Client: A phenylalanine on one of the target's strands meets several side chains of my 63-residue minibinder. The target is a TnsA endonuclease N-terminal domain-containing protein from Gammaproteobacteria.

The target sequence is: MAKSKYVLTEKQIIKRISEGRGAGRLSGYKPWLYVNEAPSEGRSQRVYSHLTGRIHHVLSDLEFAVFLLLDHNPAVTDIREQFPLNRDDTLNISKDGQLWHPSQGGVNLVMSSDFLVSTASKTQPKFAIQAKYSKDLKDPRTIEKLEIERRYWQLKRIPWFLVTDKEIGDAANLLI

The starting binder is: NKVRVMLVLFKRLPDKNGMQEYQALFTYDGEVFSVSVEVPEDTSDEEIKRLLKEKIKEVIKKR

Predicted structure:
Amino acid sequence: MAKSKYVLTEKQIIKRISEGRGAGRLSGYKPWLYVNEAPSEGRSQRVYSHLTGRIHHVLSDLEFAVFLLLDHNPAVTDIREQFPLNRDDTLNISKDGQLWHPSQGGVNLVMSSDFLVSTASKTQPKFAIQAKYSKDLKDPRTIEKLEIERRYWQLKRIPWFLVTDKEIGDAANLLI
Amino acid sequence: NKVRVMLVLFKRLPDKNGMQEYQALFTYDGEVFSVSVEVPEDTSDEEIKRLLKEKIKEVIKKR
Repeated sequence: MAKSKYVLTEKQIIKRISEGRGAGRLSGYKPWLYVNEAPSEGRSQRVYSHLTGRIHHVLSDLEFAVFLLLDHNPAVTDIREQFPLNRDDTLNISKDGQLWHPSQGGVNLVMSSDFLVSTASKTQPKFAIQAKYSKDLKDPRTIEKLEIERRYWQLKRIPWFLVTDKEIGDAANLLI
Repeated sequence: NKVRVMLVLFKRLPDKNGMQEYQALFTYDGEVFSVSVEVPEDTSDEEIKRLLKEKIKEVIKKR
């Protein structure tokens, strides 16, 4: 079966890791996916941040909205988008939980969270975010992959949050 | 100091008892907090927001 240009081989995964994808912070951080490396069904954007000193790669309007909220909050000190999860850890989680790990063409894929966020907060110095359109949560396969991600961050003791298009506008409605 | 809700009401993943968990992530006085409520699946968005707002007020009151 011919591989899509967006599906990585094992060799390409190893190469990305060796090139420092998912490593670094602020201007030195390299996301797992650049905008030209993912299918563009919606609006993918490159957006500069003065906070991080670099161009960020967001792959949907929802991700862009989340990014803007994070980038404009004074407590946020870094935003690492398209953050790759350790594949050995997600494979172990999948095995232990009897969850199907993402794979294609016989290759186990590297899963990612949309954002890993660092803050100045003493009580919550880091948190992770996944953004999904609410319509996609009707797909049991999507739920299965989200459960792997939830368990991953749970084991890392980093809070994980799921944001949908239905909740993104509610921040203003919770003003005290 | 003003509460700034950063984001986010979520976790609409099914649970085993017909309950869903919703969370709000917010900042107050330079710190980041989260609160959660666990509600039946058919709880209205208005009630969820009200419950989260009360949880936010509880956290702020302790500060």

Consultant: That is the target's Phe161, in a site that also includes hydrophobic helix residues, the acidic Glu167 and Asp170, and a loop around Ser121. All the structures and binding effects we discuss are computed, and none is measured. Each design is compared with the parent sequence, meaning the best so far.

Client: On the binder's second strand, Leu25 rests against the target's Phe127 and Phe161. What does L25V do?

Consultant: It scores far below the parent sequence, and no reliable bound arrangement emerges. Valine may be too short to reach both rings in this setting.

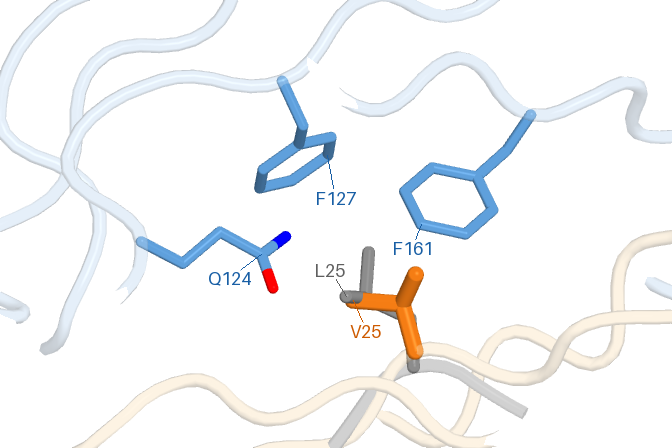
L25V near the target's Gln124, Phe127 and Phe161, with the old side chain gray, the new one orange and target residues blue. These views use one predicted model apiece and draw its polar contacts as dashes; the text goes by what most predictions agree on, which may be fewer bonds.

Client: What about L9A/F10V on the first strand? Leu9 touches the target's Glu167 and Asp170, while Phe10 touches Phe161, Leu162 and Val163.

Consultant: Predicted affinity rises, and this becomes the parent sequence. Ala9 meets Phe161, Val10 forms a backbone-to-backbone hydrogen bond with Leu162, and the binder's Tyr22 gains contact with Glu167. Smaller side chains may let the strand settle against the target's strand, though neither mutation can be credited alone.

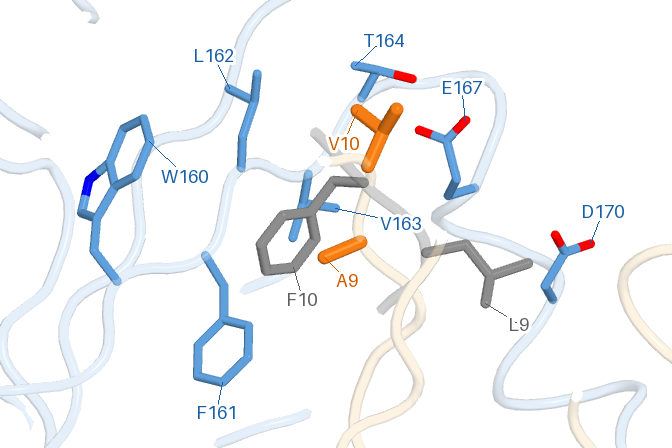
L9A/F10V beside the target's Phe161, Leu162, Val163, Glu167 and Asp170.

Client: And L25V in that background, where Leu25 still touches Phe127 and Phe161?

Consultant: Here it is predicted to stabilize the complex, and it is carried forward. Val25 keeps Phe161 but not Phe127, and the binder's Leu7 loses the target's Val163. Those losses don't explain the gain. Only positions 9 and 10 distinguish this from the earlier attempt, so the preferred size at 25 seems to depend on how the first strand sits.

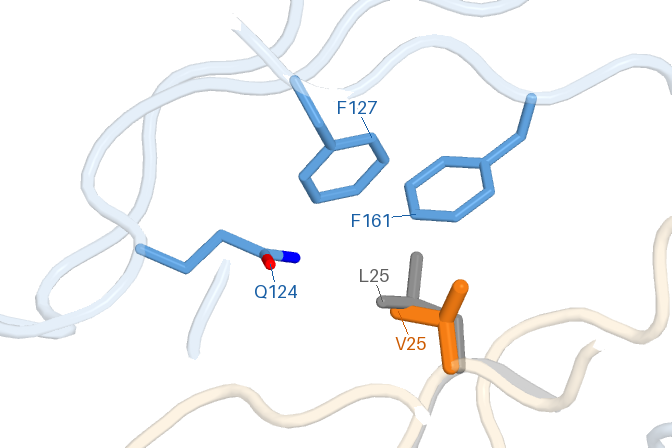
L25V alongside the target's Gln124, Phe127 and Phe161.

Client: The binder's Val5, on the first strand, lies against the target's Ala171 and Leu174. How does V5I fare?

Consultant: Predicted affinity falls sharply. Ile5 touches the same residues, so the contacts offer no explanation. Perhaps the spot is too snug for an extra carbon.

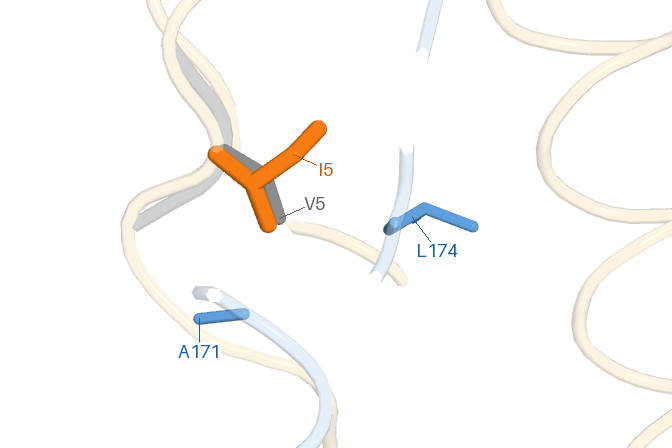
V5I with the target's Ala171 and Leu174.

Client: Next door, the binder's Arg4 leans on the target's Pro74. What happens with R4E?

Consultant: The design scores below the parent sequence. Glu4 only grazes His72, Asn73 and Pro74. It is shorter than arginine and opposite in charge, and either difference could weaken its hold on this stretch.

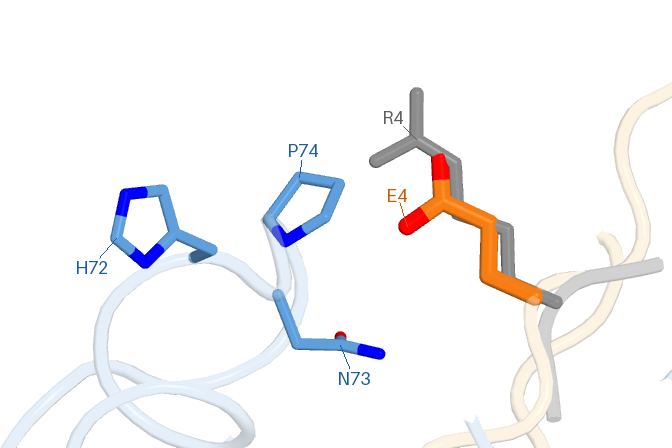
R4E near the target's His72, Asn73 and Pro74.

Client: On the binder's third strand, Val32 touches the target's Thr119, Ser121 and Gln124, and makes a backbone hydrogen bond to Ser121. What about V32Q?

Consultant: That is predicted to destabilize the complex severely, leaving no dependable placement for the binder. Valine's branched shape favors strands and may hold the backbone ready for that bond, which a long, flexible glutamine would do less well.

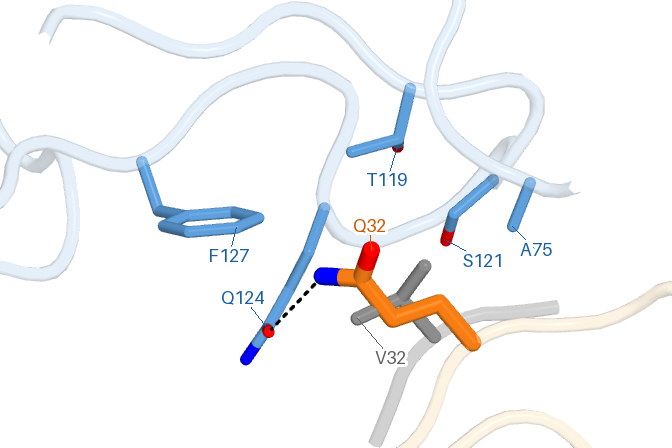
V32Q among the target's Thr119, Ser121, Gln124 and Phe127.

Client: The binder's Leu7 now contacts the target's Ile129. Does L7I change anything?

Consultant: Predicted affinity falls. Ile7 keeps Ile129 and adds Phe161 and Val163, but the binder's Glu31 loses its hydrogen bond to the backbone of Thr123. Extra hydrophobic contact in one place may come with a poorer fit in another.

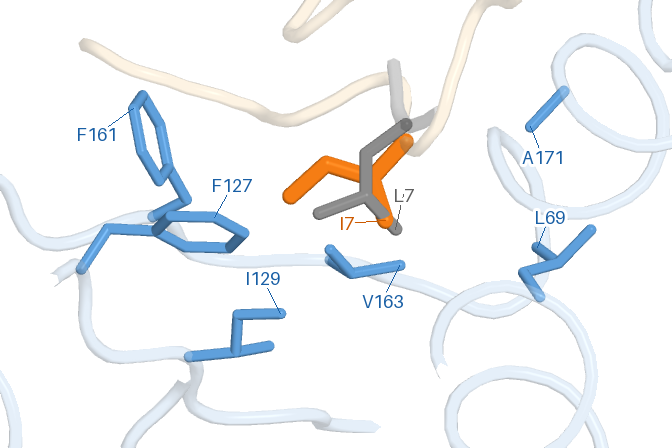
L7I with the target's Ile129, Phe161 and Val163.

Client: Back at Arg4, against the target's Pro74, what does R4K give?

Consultant: It scores below the parent sequence, although Lys4 hydrogen-bonds to the backbone of His72 and the binder's Leu7 regains Val163. Positive charge alone is evidently not enough. Since glutamate also loses, arginine's broad, flat tip may be what suits this surface.

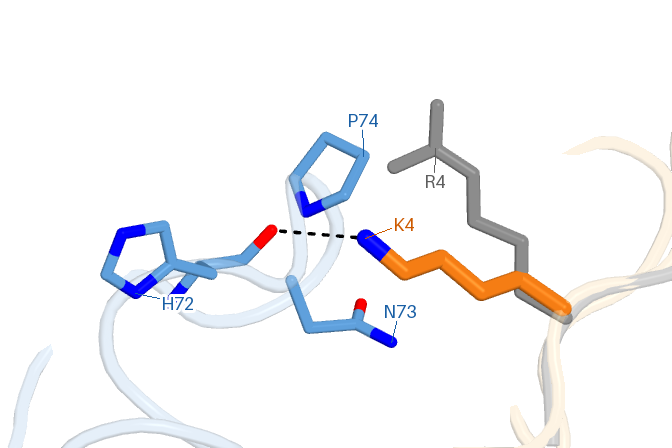
R4K near the target's His72, Asn73 and Pro74.

Client: Consider M6I/V25A. Met6, on the first strand, sits among the target's Leu70, Asn73, Val76 and Phe127, and Val25 touches Phe161.

Consultant: The pair is predicted to destabilize the complex greatly, and no convincing bound structure appears. Isoleucine reaches less far than methionine, and alanine offers Phe161 little surface. Either or both could be responsible.

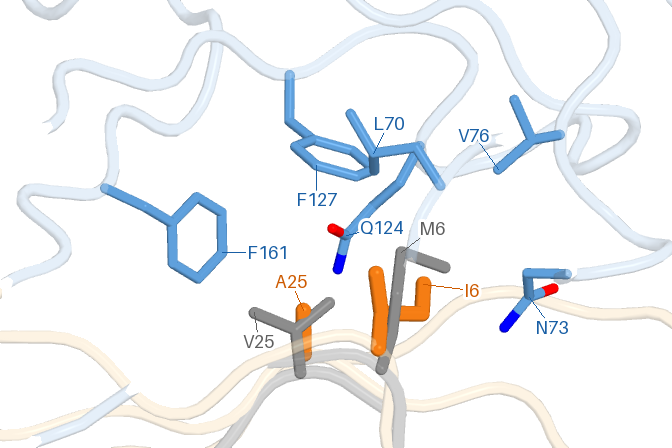
M6I/V25A with the target's Leu70, Asn73, Val76, Phe127 and Phe161.

Client: What about M6L alone, in that same pocket of Leu70, Asn73, Val76 and Phe127?

Consultant: Predicted affinity falls. Leu6 keeps the other partners but misses Val76, while the binder's Leu7 picks up Val163. Methionine's long, unbranched chain probably fills the pocket more completely.

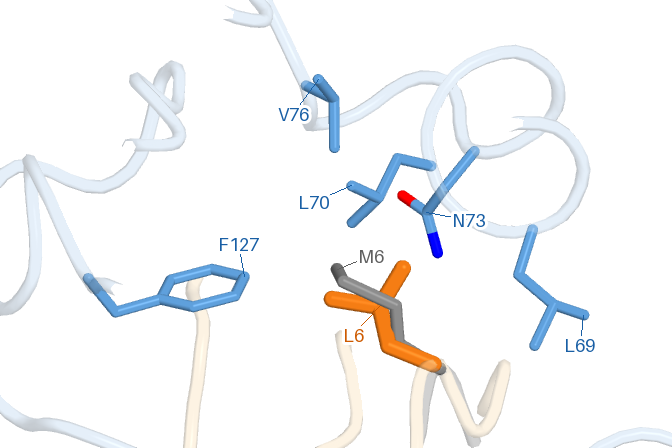
M6L among the target's Leu70, Asn73, Val76 and Phe127.

Client: Asp45, on the binder's helix, has no consistent contact with the target. What does D45K do?

Consultant: It scores above the parent sequence and takes its place. Lys45 makes a salt bridge with the target's Asp170 and a hydrogen bond to the backbone of Lys166, and the binder's Arg4 gains contact with Asn73. The likely reason is that a long, positive side chain replaces a negative one near an acidic patch.

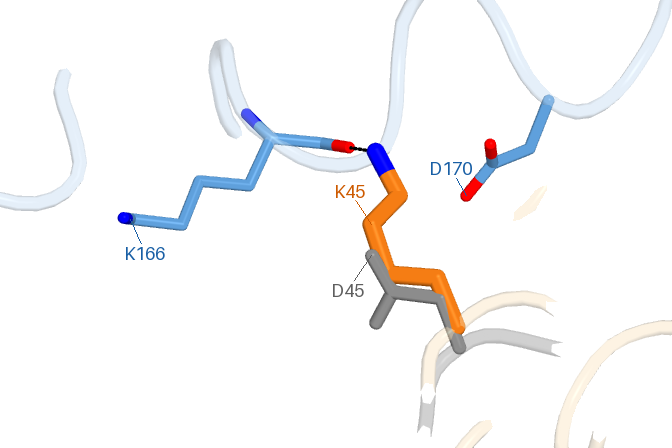
D45K beside the target's Lys166 and Asp170.

Client: Farther along that helix, Lys53 lies against the target's Leu174 and Ile176 and hydrogen-bonds to the backbone of Leu175. How about K53H?

Consultant: This mutation is predicted to destabilize the complex. His53 retains Leu174 and Ile176, but the hydrogen bond goes, as does Arg4's contact with Asn73. Lysine seems to do double duty, laying its carbon chain on the hydrophobic residues while its amine reaches the backbone.

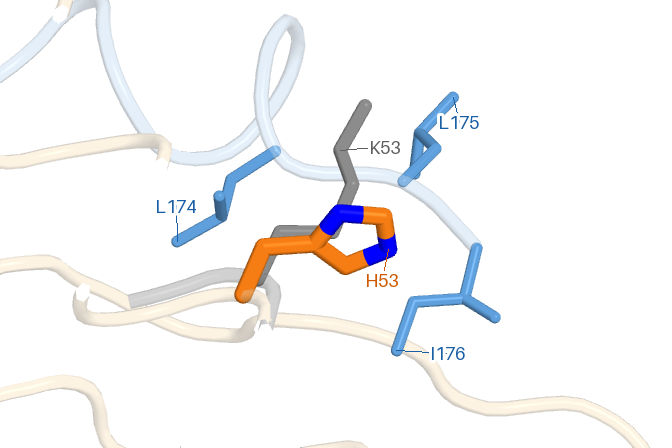
K53H with the target's Leu174, Leu175 and Ile176.

Client: Take L7K/E31K. Leu7 touches the target's Ile129. Glu31, on the third strand, hydrogen-bonds to Ser121, Thr123 and the backbone of Lys122 and Thr123.

Consultant: Predicted affinity drops steeply, and the binder has no trustworthy position. Lysine at 7 could bring a charge into a hydrophobic patch, while lysine at 31 cannot accept hydrogen bonds as glutamate does and may repel Lys122. Their effects cannot be separated here.

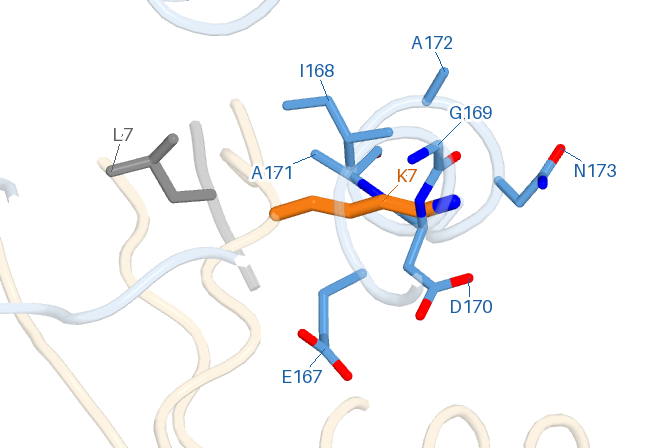
L7K, laid onto the parent's pose, near the target's Glu167, Asp170 and Ala171.

Client: With Lys45 present and Leu7 still against the target's Ile129, what does L7I do?

Consultant: It scores about level with the parent sequence, which keeps leucine. Ile7 again touches Ile129, Phe161 and Val163, this time without costing Glu31 its hydrogen bond. That may be why the penalty disappears, but the added contacts still bring no gain.

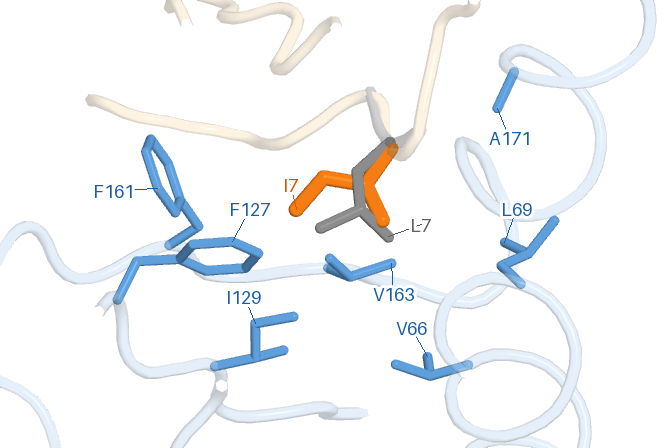
L7I among the target's Ile129, Phe161 and Val163.

Client: And V32A, where valine meets the target's Thr119, Ser121 and Gln124 and bonds to Ser121 through its backbone?

Consultant: The design scores far below the parent sequence, with no well-defined complex. As both a longer polar residue and a smaller nonpolar one fare badly, valine's particular size and strand preference probably matter.

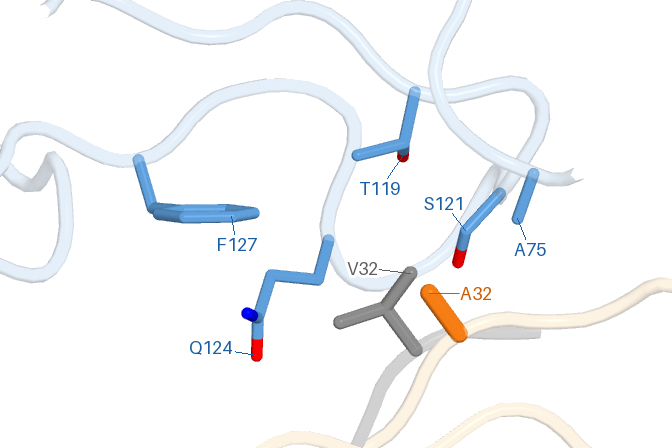
V32A near the target's Thr119, Ser121, Gln124 and Phe127.

Client: What does K53Y do to the site where Lys53 touches the target's Leu174 and Ile176 and bonds to the Leu175 backbone?

Consultant: Predicted affinity falls a long way. Tyr53 keeps the hydrophobic contacts but lacks the hydrogen bond. Elsewhere, the binder's Arg4 loses Asn73 and its Val8 loses Asp170. Like histidine, tyrosine does only part of lysine's job, and its larger ring may also nudge the binder aside.

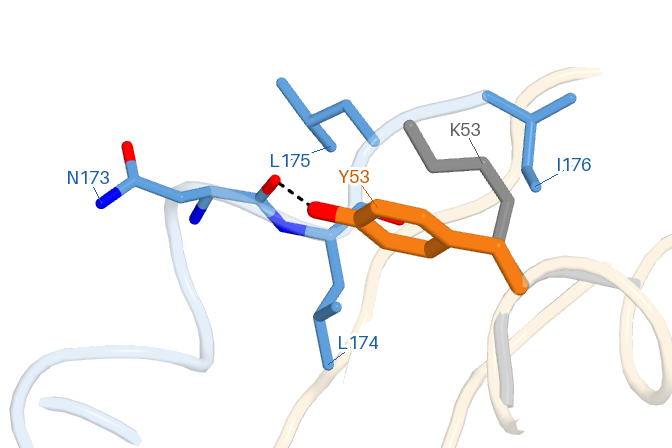
K53Y beside the target's Leu174, Leu175 and Ile176.

Client: Lys45 pairs with the target's Asp170 and bonds to the Lys166 backbone. What about K45F?

Consultant: It is predicted to destabilize the complex strongly. Phe45 lies against Glu167 and Asp170 but can make neither polar interaction. The binder's Val8 trades Asp170 for Leu174, Val10 loses Glu167, and Glu31 loses its close packing with Ser121. Together with the aspartate result, this suggests that the acidic patch rewards positive charge more than bulk.

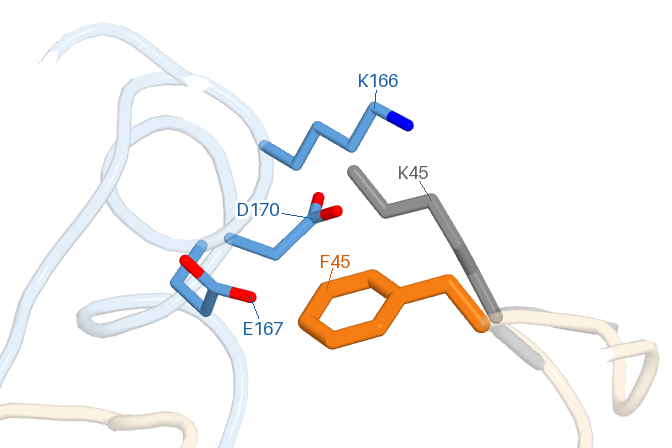
K45F with the target's Lys166, Glu167 and Asp170.

Client: How does M6V/K53I fare? Met6 contacts the target's Leu70, Asn73, Val76 and Phe127, and Lys53 engages Leu174 through Ile176.

Consultant: It scores far below the parent sequence, and no credible binding arrangement is found. Valine probably underfills the pocket, and isoleucine has no amine for the Leu175 backbone. Both fit the earlier results, but neither is isolated.

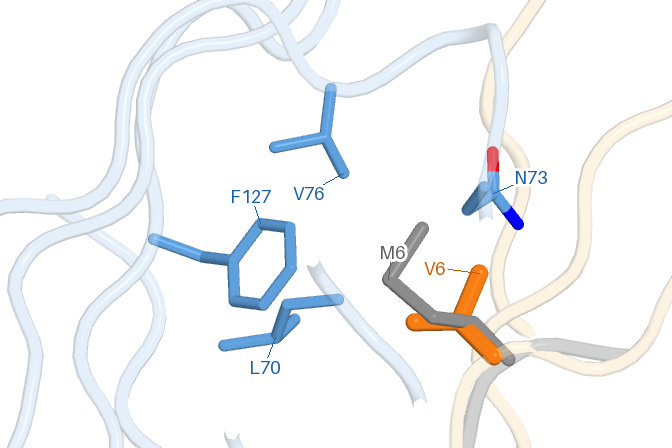
M6V near the target's Leu70, Asn73, Val76 and Phe127.

Client: Which design is best overall, then?

Consultant: The one carrying L9A/F10V/L25V/D45K, whose predicted affinity is far above that of the start and whose interface is modelled with confidence.

Its sequence is: NKVRVMLVAVKRLPDKNGMQEYQAVFTYDGEVFSVSVEVPEDTSKEEIKRLLKEKIKEVIKKR

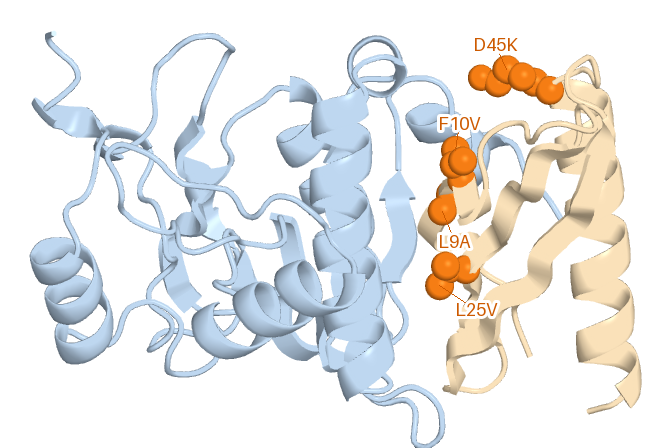
The whole final complex, with the target pale blue, the binder pale orange and the side chains that differ from the start as orange spheres.

Client: What does this target want from a binder?

Consultant: The predictions favor a closely fitted hydrophobic center. On the binder, that means methionine at 6 for the pocket by the target's Val76 and Phe127, valine at 5 against Ala171 and Leu174, and leucine at 7 against Ile129, with isoleucine at best its equal. Around Phe161, they favor Ala9 and Val10 together, with a backbone bond to Leu162, and valine at 25 only once that pair is present.

At the edges, they favor arginine at 4 by His72 to Pro74, and Val32 on the Ser121 loop, where Glu31 supplies hydrogen bonds, though it is never changed alone. On the binder's helix, they favor lysine at 45, joining Lys49 at the target's Asp170, and lysine at 53 to reach the Leu175 backbone. They argue against putting rings in place of Lys45 or Lys53, shortening Met6, enlarging Val5, or replacing Arg4 or Val32 with the residues tried here.